Target, 6,7-dimethyl-8-ribityllumazine synthase from Bacteria candidate phyla: MKNTQSDIGKSDKVSPNWKIGIVHSSFYKEDVLKMVESAQEFLVESGINPDNISVYAVAGCFEIPLIGSALADKGQANALMGLGIVVQGETQHAQEIAKQSARGMMNIQVKYKIPFANEVLHVDSLEDAQVRLDAKGREAAMAVLSSLLLLEDVGMK

Starting binder, a nanobody (VHH) of 124 residues: QVQLQESGGGLEQAGDSLRLSCAASGLTLSDYAVGWFRQAPGKEREFVAYISYDGGKTYYTNSVKGRFTISRDNAKNTVYLQMNSLKPEDTAVYYCARGKNKYIDFNRDEYDYWGQGTQVTVSS

Residues are numbered sequentially along each chain, without an antibody numbering scheme. The site on the target comprises a helical face (E30, L33, K34, V36, E37, Q40, E41 and V44), a strand (I53 to V55) and loop residues (P16 and G47 to D51). The starting nanobody meets it mainly through CDR3, with support from CDR2 and the framework.

All structures here are computed, and every effect on binding is a prediction drawn from the modelled interface rather than a measurement. Each candidate carries one or more binder mutations and is compared with the baseline, the best design up to that point.

## Candidate 1: N107Q

Binder N107, in CDR3, hydrogen bonds to the backbone of target I53. The N107Q mutant should, by prediction, bind the target more avidly than the starting design, and it becomes the baseline.

Glutamine packs against target V55, so its extra methylene probably improves the reach to the strand. Binder R108 loses its salt bridge to target D51, but binder E44 also escapes the like charge of that aspartate.

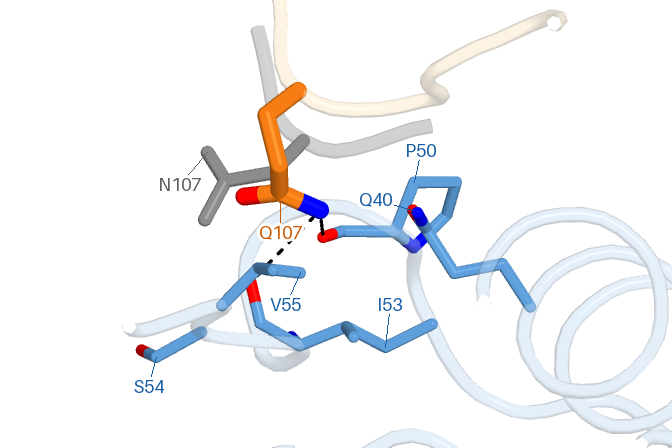
N107Q beside target Q40, I53 and V55, with the old side chain in gray, the new one in orange and target residues in blue. The close-ups each come from a single predicted structure, whose polar contacts are dashed; some don't hold up in repeat predictions, and the text doesn't count them.

## Candidate 2: Y59M, Y103L and F106P

Binder Y59, in CDR2, rests on target E41, V44 and E45. In CDR3, Y103 covers target L33, K34 and E37, while F106 lies against Q40, E41 and V44 and makes a backbone hydrogen bond to Q40. The modelled interaction of this variant loses a great deal of strength against the baseline.

No reliable binding arrangement emerges. Removing aromatic rings may strip away packing surface, and proline constrains the backbone, but these effects cannot be separated.

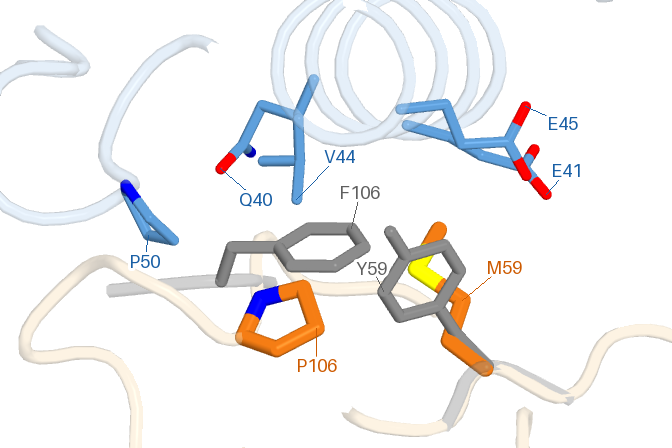
F106P and Y59M laid onto the earlier design's pose, near target Q40, E41 and V44.

## Candidate 3: Y59F, I104R and D105W

Binder Y59 lies on target E41, V44 and E45. In CDR3, I104 contacts target E37 through packing and a backbone hydrogen bond, and D105 only grazes Q40. For this combination, predicted binding is lower.

F59 keeps the tyrosine's packing, R104 adds a salt bridge to target E37, and W105 spreads over target L33, V36, Q40 and V55. Binder F106 loses its backbone bond to Q40, perhaps because bulkier neighbours strain the loop, but the contacts do not clearly explain the decline.

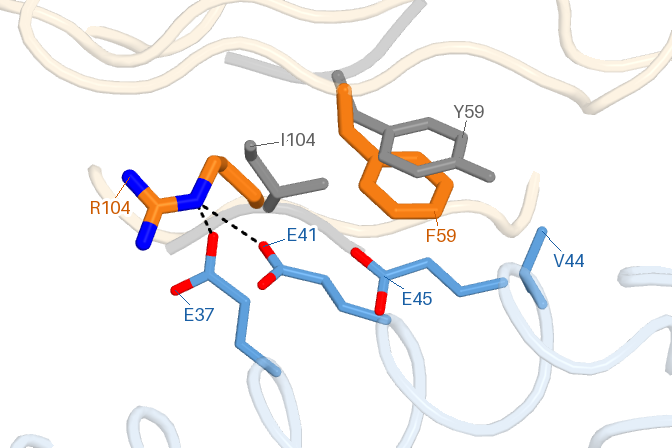
Y59F and I104R with target E37, E41, V44 and E45.

## Candidate 4: F106K

Binder F106 sets its ring against target Q40, E41 and V44. The F106K mutant is expected to bind far less avidly than the baseline.

The nanobody can no longer be placed with confidence. Although acidic target residues lie nearby, a flexible, charged chain is probably a poor substitute for a broad nonpolar ring.

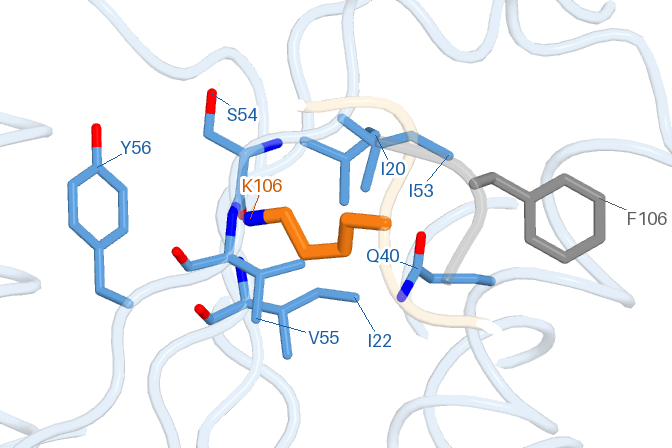
F106K laid onto the earlier design's pose, with target residues including Q40, I53 and V55.

## Candidate 5: D105M

Binder D105 makes only marginal contact with target Q40. The computed interaction of the D105M variant gains greatly in strength, and it becomes the baseline.

Methionine packs against target L33 and V36, and framework F47 of the binder now engages target P50 and D51. The likely explanation is that a long nonpolar chain covers a hydrophobic patch that the short, charged aspartate leaves unused.

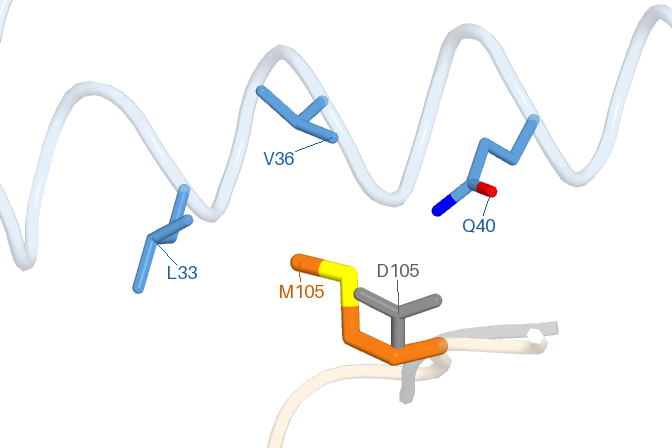
D105M with target L33, V36 and Q40.

## Candidate 6: Y103R

Binder Y103 lies across target E30, L33, K34 and E37 and hydrogen bonds to the E30 backbone. For Y103R, modelled binding to the target is lower.

Arginine keeps that hydrogen bond and adds a salt bridge to E30, but no longer packs on E30 or K34. Binder M105 also leaves target L33. An exposed ion pair apparently fails to repay the loss of the ring's coverage.

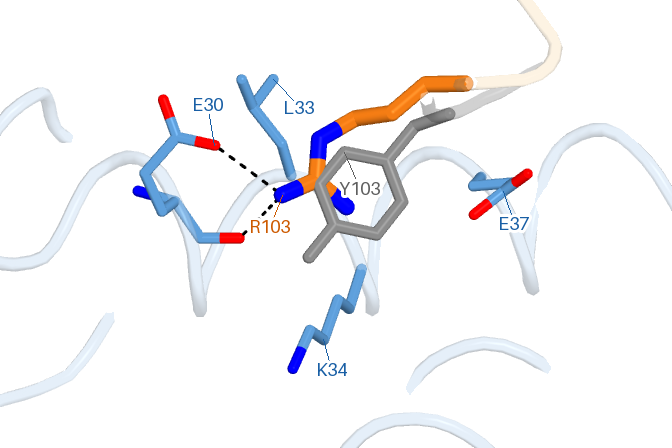
Y103R with target E30, L33, K34 and E37.

## Candidate 7: M105V

Binder M105 reaches target L33 and V36. The M105V mutant should bind much less avidly than the baseline, according to the prediction.

Valine makes no persistent contact with the target, and binder Y103 loses its bond to the target E30 backbone. Hydrophobicity alone seems insufficient, since a short, branched side chain cannot span the gap.

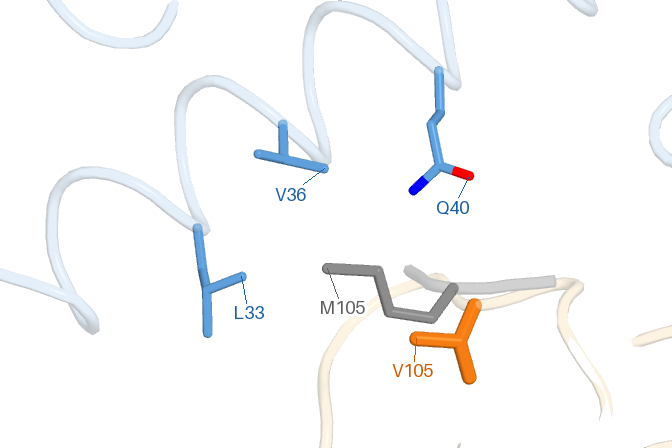
M105V with target L33, V36 and Q40.

## Candidate 8: Y103D

This mutation replaces the binder tyrosine that spans target E30, L33, K34 and E37. The interaction made by the Y103D variant is predicted to lose strength against the baseline.

Aspartate touches only target E37, bringing like charges together. Repulsion and reduced packing probably both contribute.

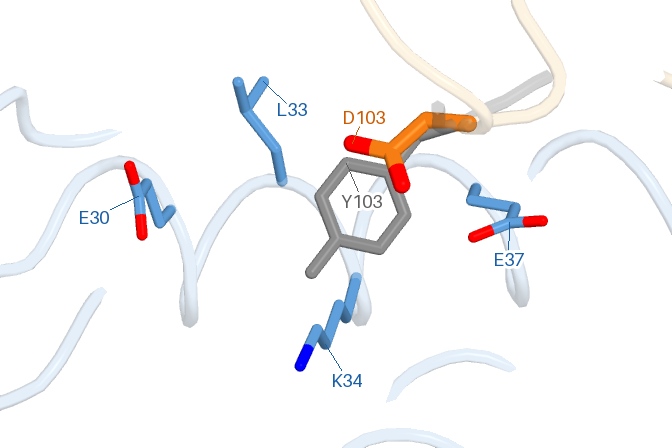
Y103D with target E30, L33, K34 and E37.

## Candidate 9: Y59F, Y103A and Q107K

In the baseline, binder Y59 hydrogen bonds to target E41 and E45 and touches V44, while Y103 covers the helix from E30 to E37. Binder Q107 bonds to target Q40 and the I53 backbone and rests on V55. For these mutations together, computed binding is far lower.

The complex has no dependable modelled structure. The changes remove a hydroxyl, a ring and an amide that each contact the target, so any of them could be responsible.

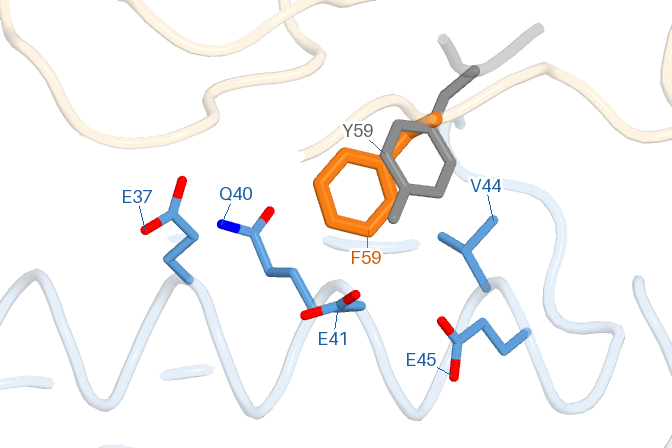
Y59F with target residues including E41, V44 and E45.

## Candidate 10: G56S, Y103F and E110K

Binder G56, in CDR2, and E110, in CDR3, have no lasting contact with the target, whereas Y103 packs along the helix and bonds to the target E30 backbone. This mutant is expected to bind more avidly than the baseline, and all three mutations are carried forward.

F103 retains the packing on target E30, L33, K34 and E37 without the hydrogen bond. K110 rests on target V55 and hydrogen bonds to its backbone, S56 stays clear of the target, and binder M105 now packs only on V36. The new link to the strand is a plausible source of the gain, although no mutation is tested alone.

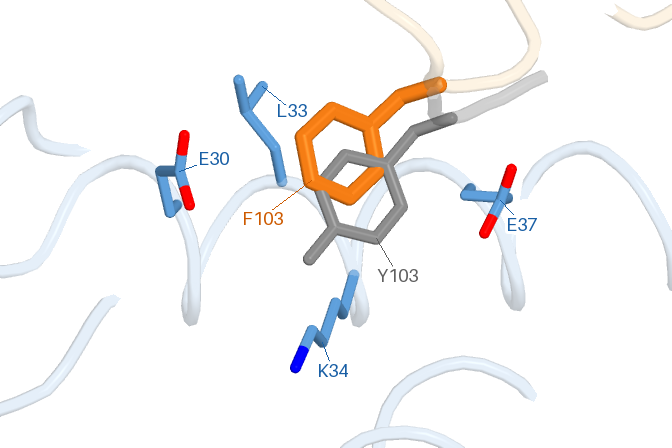
Y103F with target E30, L33, K34 and E37.

## Candidate 11: M105N

Binder M105 packs against target V36. The predicted interaction of the M105N variant loses considerable strength against the baseline.

Asparagine hydrogen bonds to target Q40 but abandons V36, and binder F47 loses its backbone bond to target D51. A polar contact appears unable to replace nonpolar packing here.

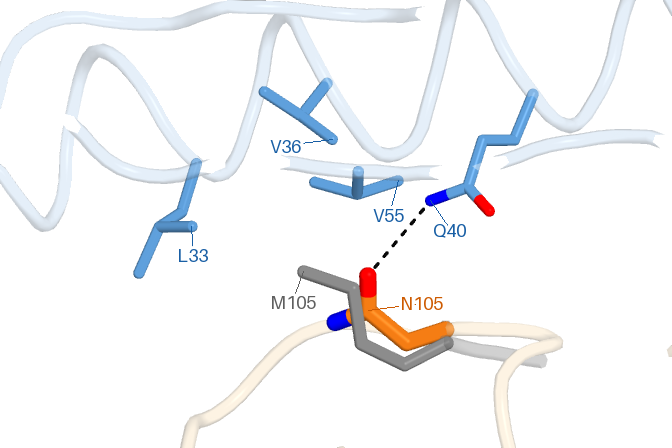
M105N with target L33, V36, Q40 and V55.

## Candidate 12: N101G, F103Y and Q107N

Binder N101, in CDR3, brushes target L33, F103 covers the helix, and Q107 links target Q40 to I53 and V55. For this set, which restores the starting residues at 103 and 107, modelled binding is far lower.

The nanobody shifts on the target. G101 has no stable contact, Y103 packs as phenylalanine does, and N107 bonds to the backbone of target D51 and I53, giving up Q40 and V55. The shorter amide may contribute, in keeping with candidate 1, as may the flexibility of glycine.

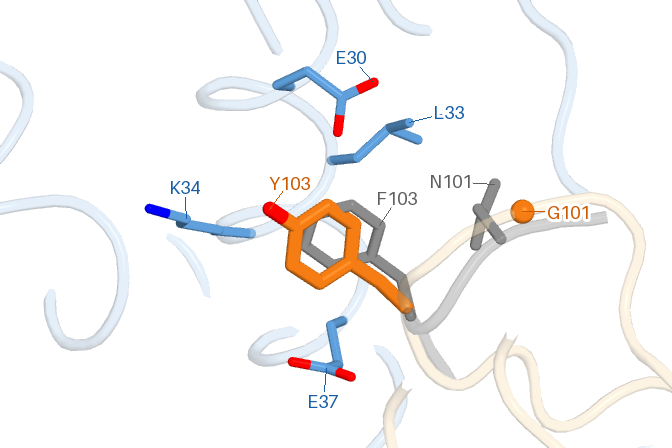
F103Y and N101G with target E30, L33, K34 and E37.

## Candidate 13: M105D

This mutation returns binder position 105, which packs on target V36, to its starting residue. The M105D mutant is predicted to bind far less avidly than the baseline.

Aspartate again merely skims target Q40, and hydrogen bonds from the binder framework to target N49 and D51 disappear. Binder K57 and K102 gain salt bridges, which seemingly cannot offset the uncovered hydrophobic patch.

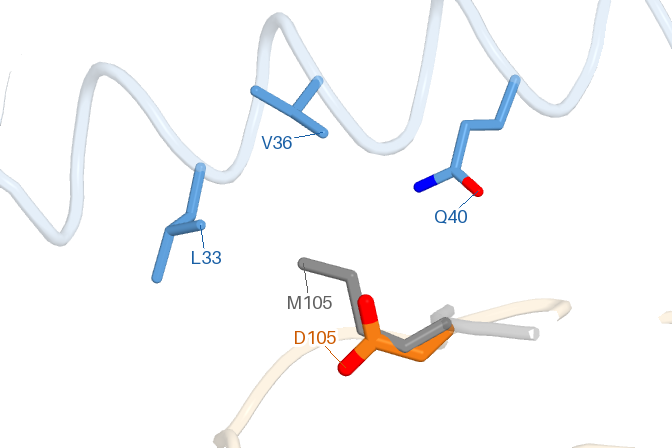
M105D with target L33, V36 and Q40.

## Candidate 14: F106M

Binder F106 now sits among target Q40, V44, P50 and I53, between the helix and the strand. The computed interaction of the F106M variant loses much of the baseline's strength.

Methionine keeps the packing on Q40, V44 and P50 and forms a backbone bond to Q40, but misses I53. The site probably needs the breadth and rigidity of a ring as well as nonpolar character.

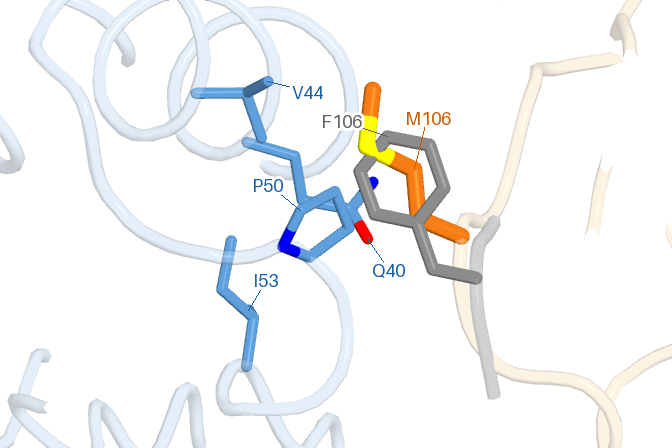
F106M with target Q40, V44, P50 and I53.

## Candidate 15: Y59V, K102Q and F106L

Binder Y59 bonds to target E41 and packs on V44, K102 in CDR3 lightly touches E37, and F106 contacts Q40, V44, P50 and I53. For this combination, expected binding is far lower.

V59 keeps V44 but cannot bond to E41, Q102 has no sustained contact, and L106 reaches only Q40 and P50. Binder T61 and N62 also lose their bonds to target N49. The smaller side chains may underfill the interface, though their individual shares are unknown.

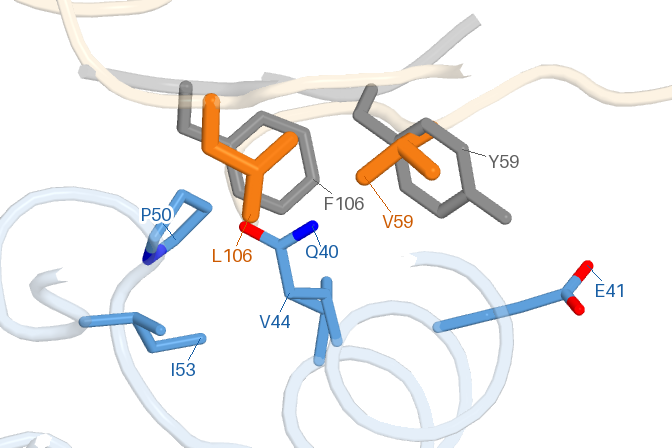
F106L and Y59V with target Q40, E41, V44, P50 and I53.

## Candidate 16: K57A, Y59G and I104L

In CDR2, binder K57 forms a salt bridge with target E41, and Y59 hydrogen bonds to the same glutamate. Binder I104 packs on target E37 and E41, with backbone bonds to E37 and Q40. This mutant should, on prediction, bind much less avidly than the baseline.

No convincing docked structure results. Depriving E41 of its CDR2 partners is a plausible cause, but an effect of leucine cannot be excluded.

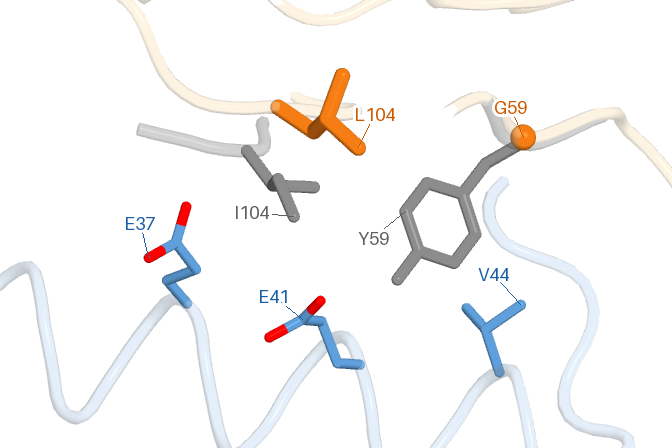
I104L and Y59G laid onto the earlier design's pose, near target E37, E41 and V44.

## Candidate 17: Y59N, F106E and K110I

Binder Y59 contacts target E41 and V44, F106 lies between the helix and the strand, and K110 engages target V55. The modelled interaction of this variant loses strength sharply against the baseline.

Its placement on the target is uncertain. A charge at 106 is likely to be unfavourable, as with F106K, although the other mutations may add to the loss.

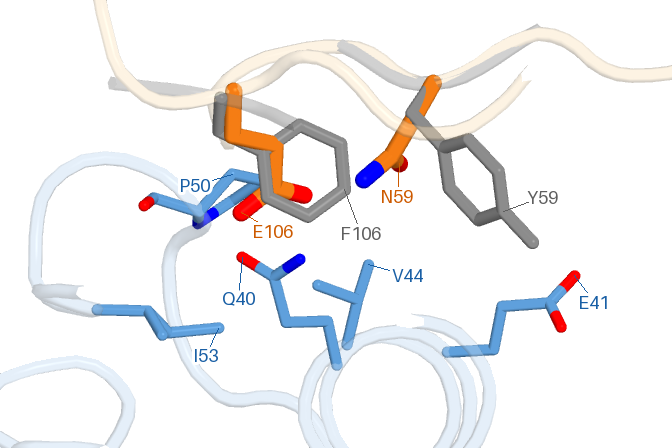
F106E and Y59N laid onto the earlier design's pose, near target Q40, E41, V44, P50 and I53.

## The final design and the target's preferences

The best design overall is candidate 10, which carries G56S, Y103F, D105M, N107Q and E110K. Its interface is modelled with confidence, and it is predicted to bind far more strongly than the starting nanobody.

Final sequence: QVQLQESGGGLEQAGDSLRLSCAASGLTLSDYAVGWFRQAPGKEREFVAYISYDGSKTYYTNSVKGRFTISRDNAKNTVYLQMNSLKPEDTAVYYCARGKNKFIMFQRDKYDYWGQGTQVTVSS

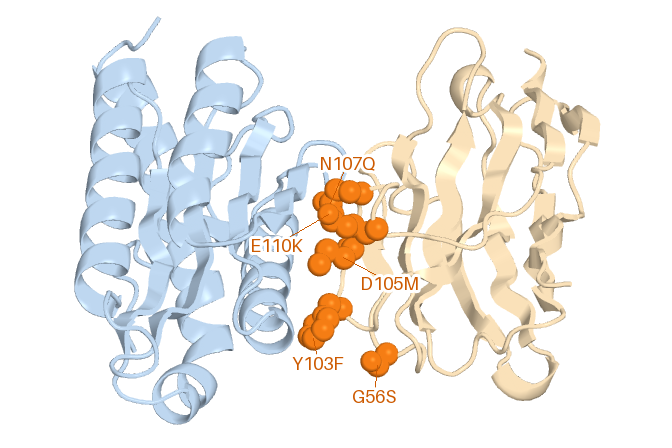
The whole final complex, with the target in pale blue, the binder in pale orange and side chains that differ from the start as orange spheres.

The predictions favour an interface carried by binder positions 103 to 107. Position 103 suits an aromatic ring across target E30, L33, K34 and E37, while I104 holds the helix through packing and backbone hydrogen bonds. Position 105 prefers a long, flexible, nonpolar side chain that reaches target V36. Position 106 prefers phenylalanine among target Q40, V44, P50 and I53, and 107 prefers glutamine, which links the helix to the strand.

Around this core, the best design keeps binder K57 and Y59 on target E41, K110 on V55, and framework contacts with the N49 to D51 loop, although none of these is tested in isolation. The predictions disfavour short or polar residues at 105, charges at 103 or 106, and loss of the ring at 106. On this target, added salt bridges do not appear to compensate for lost packing.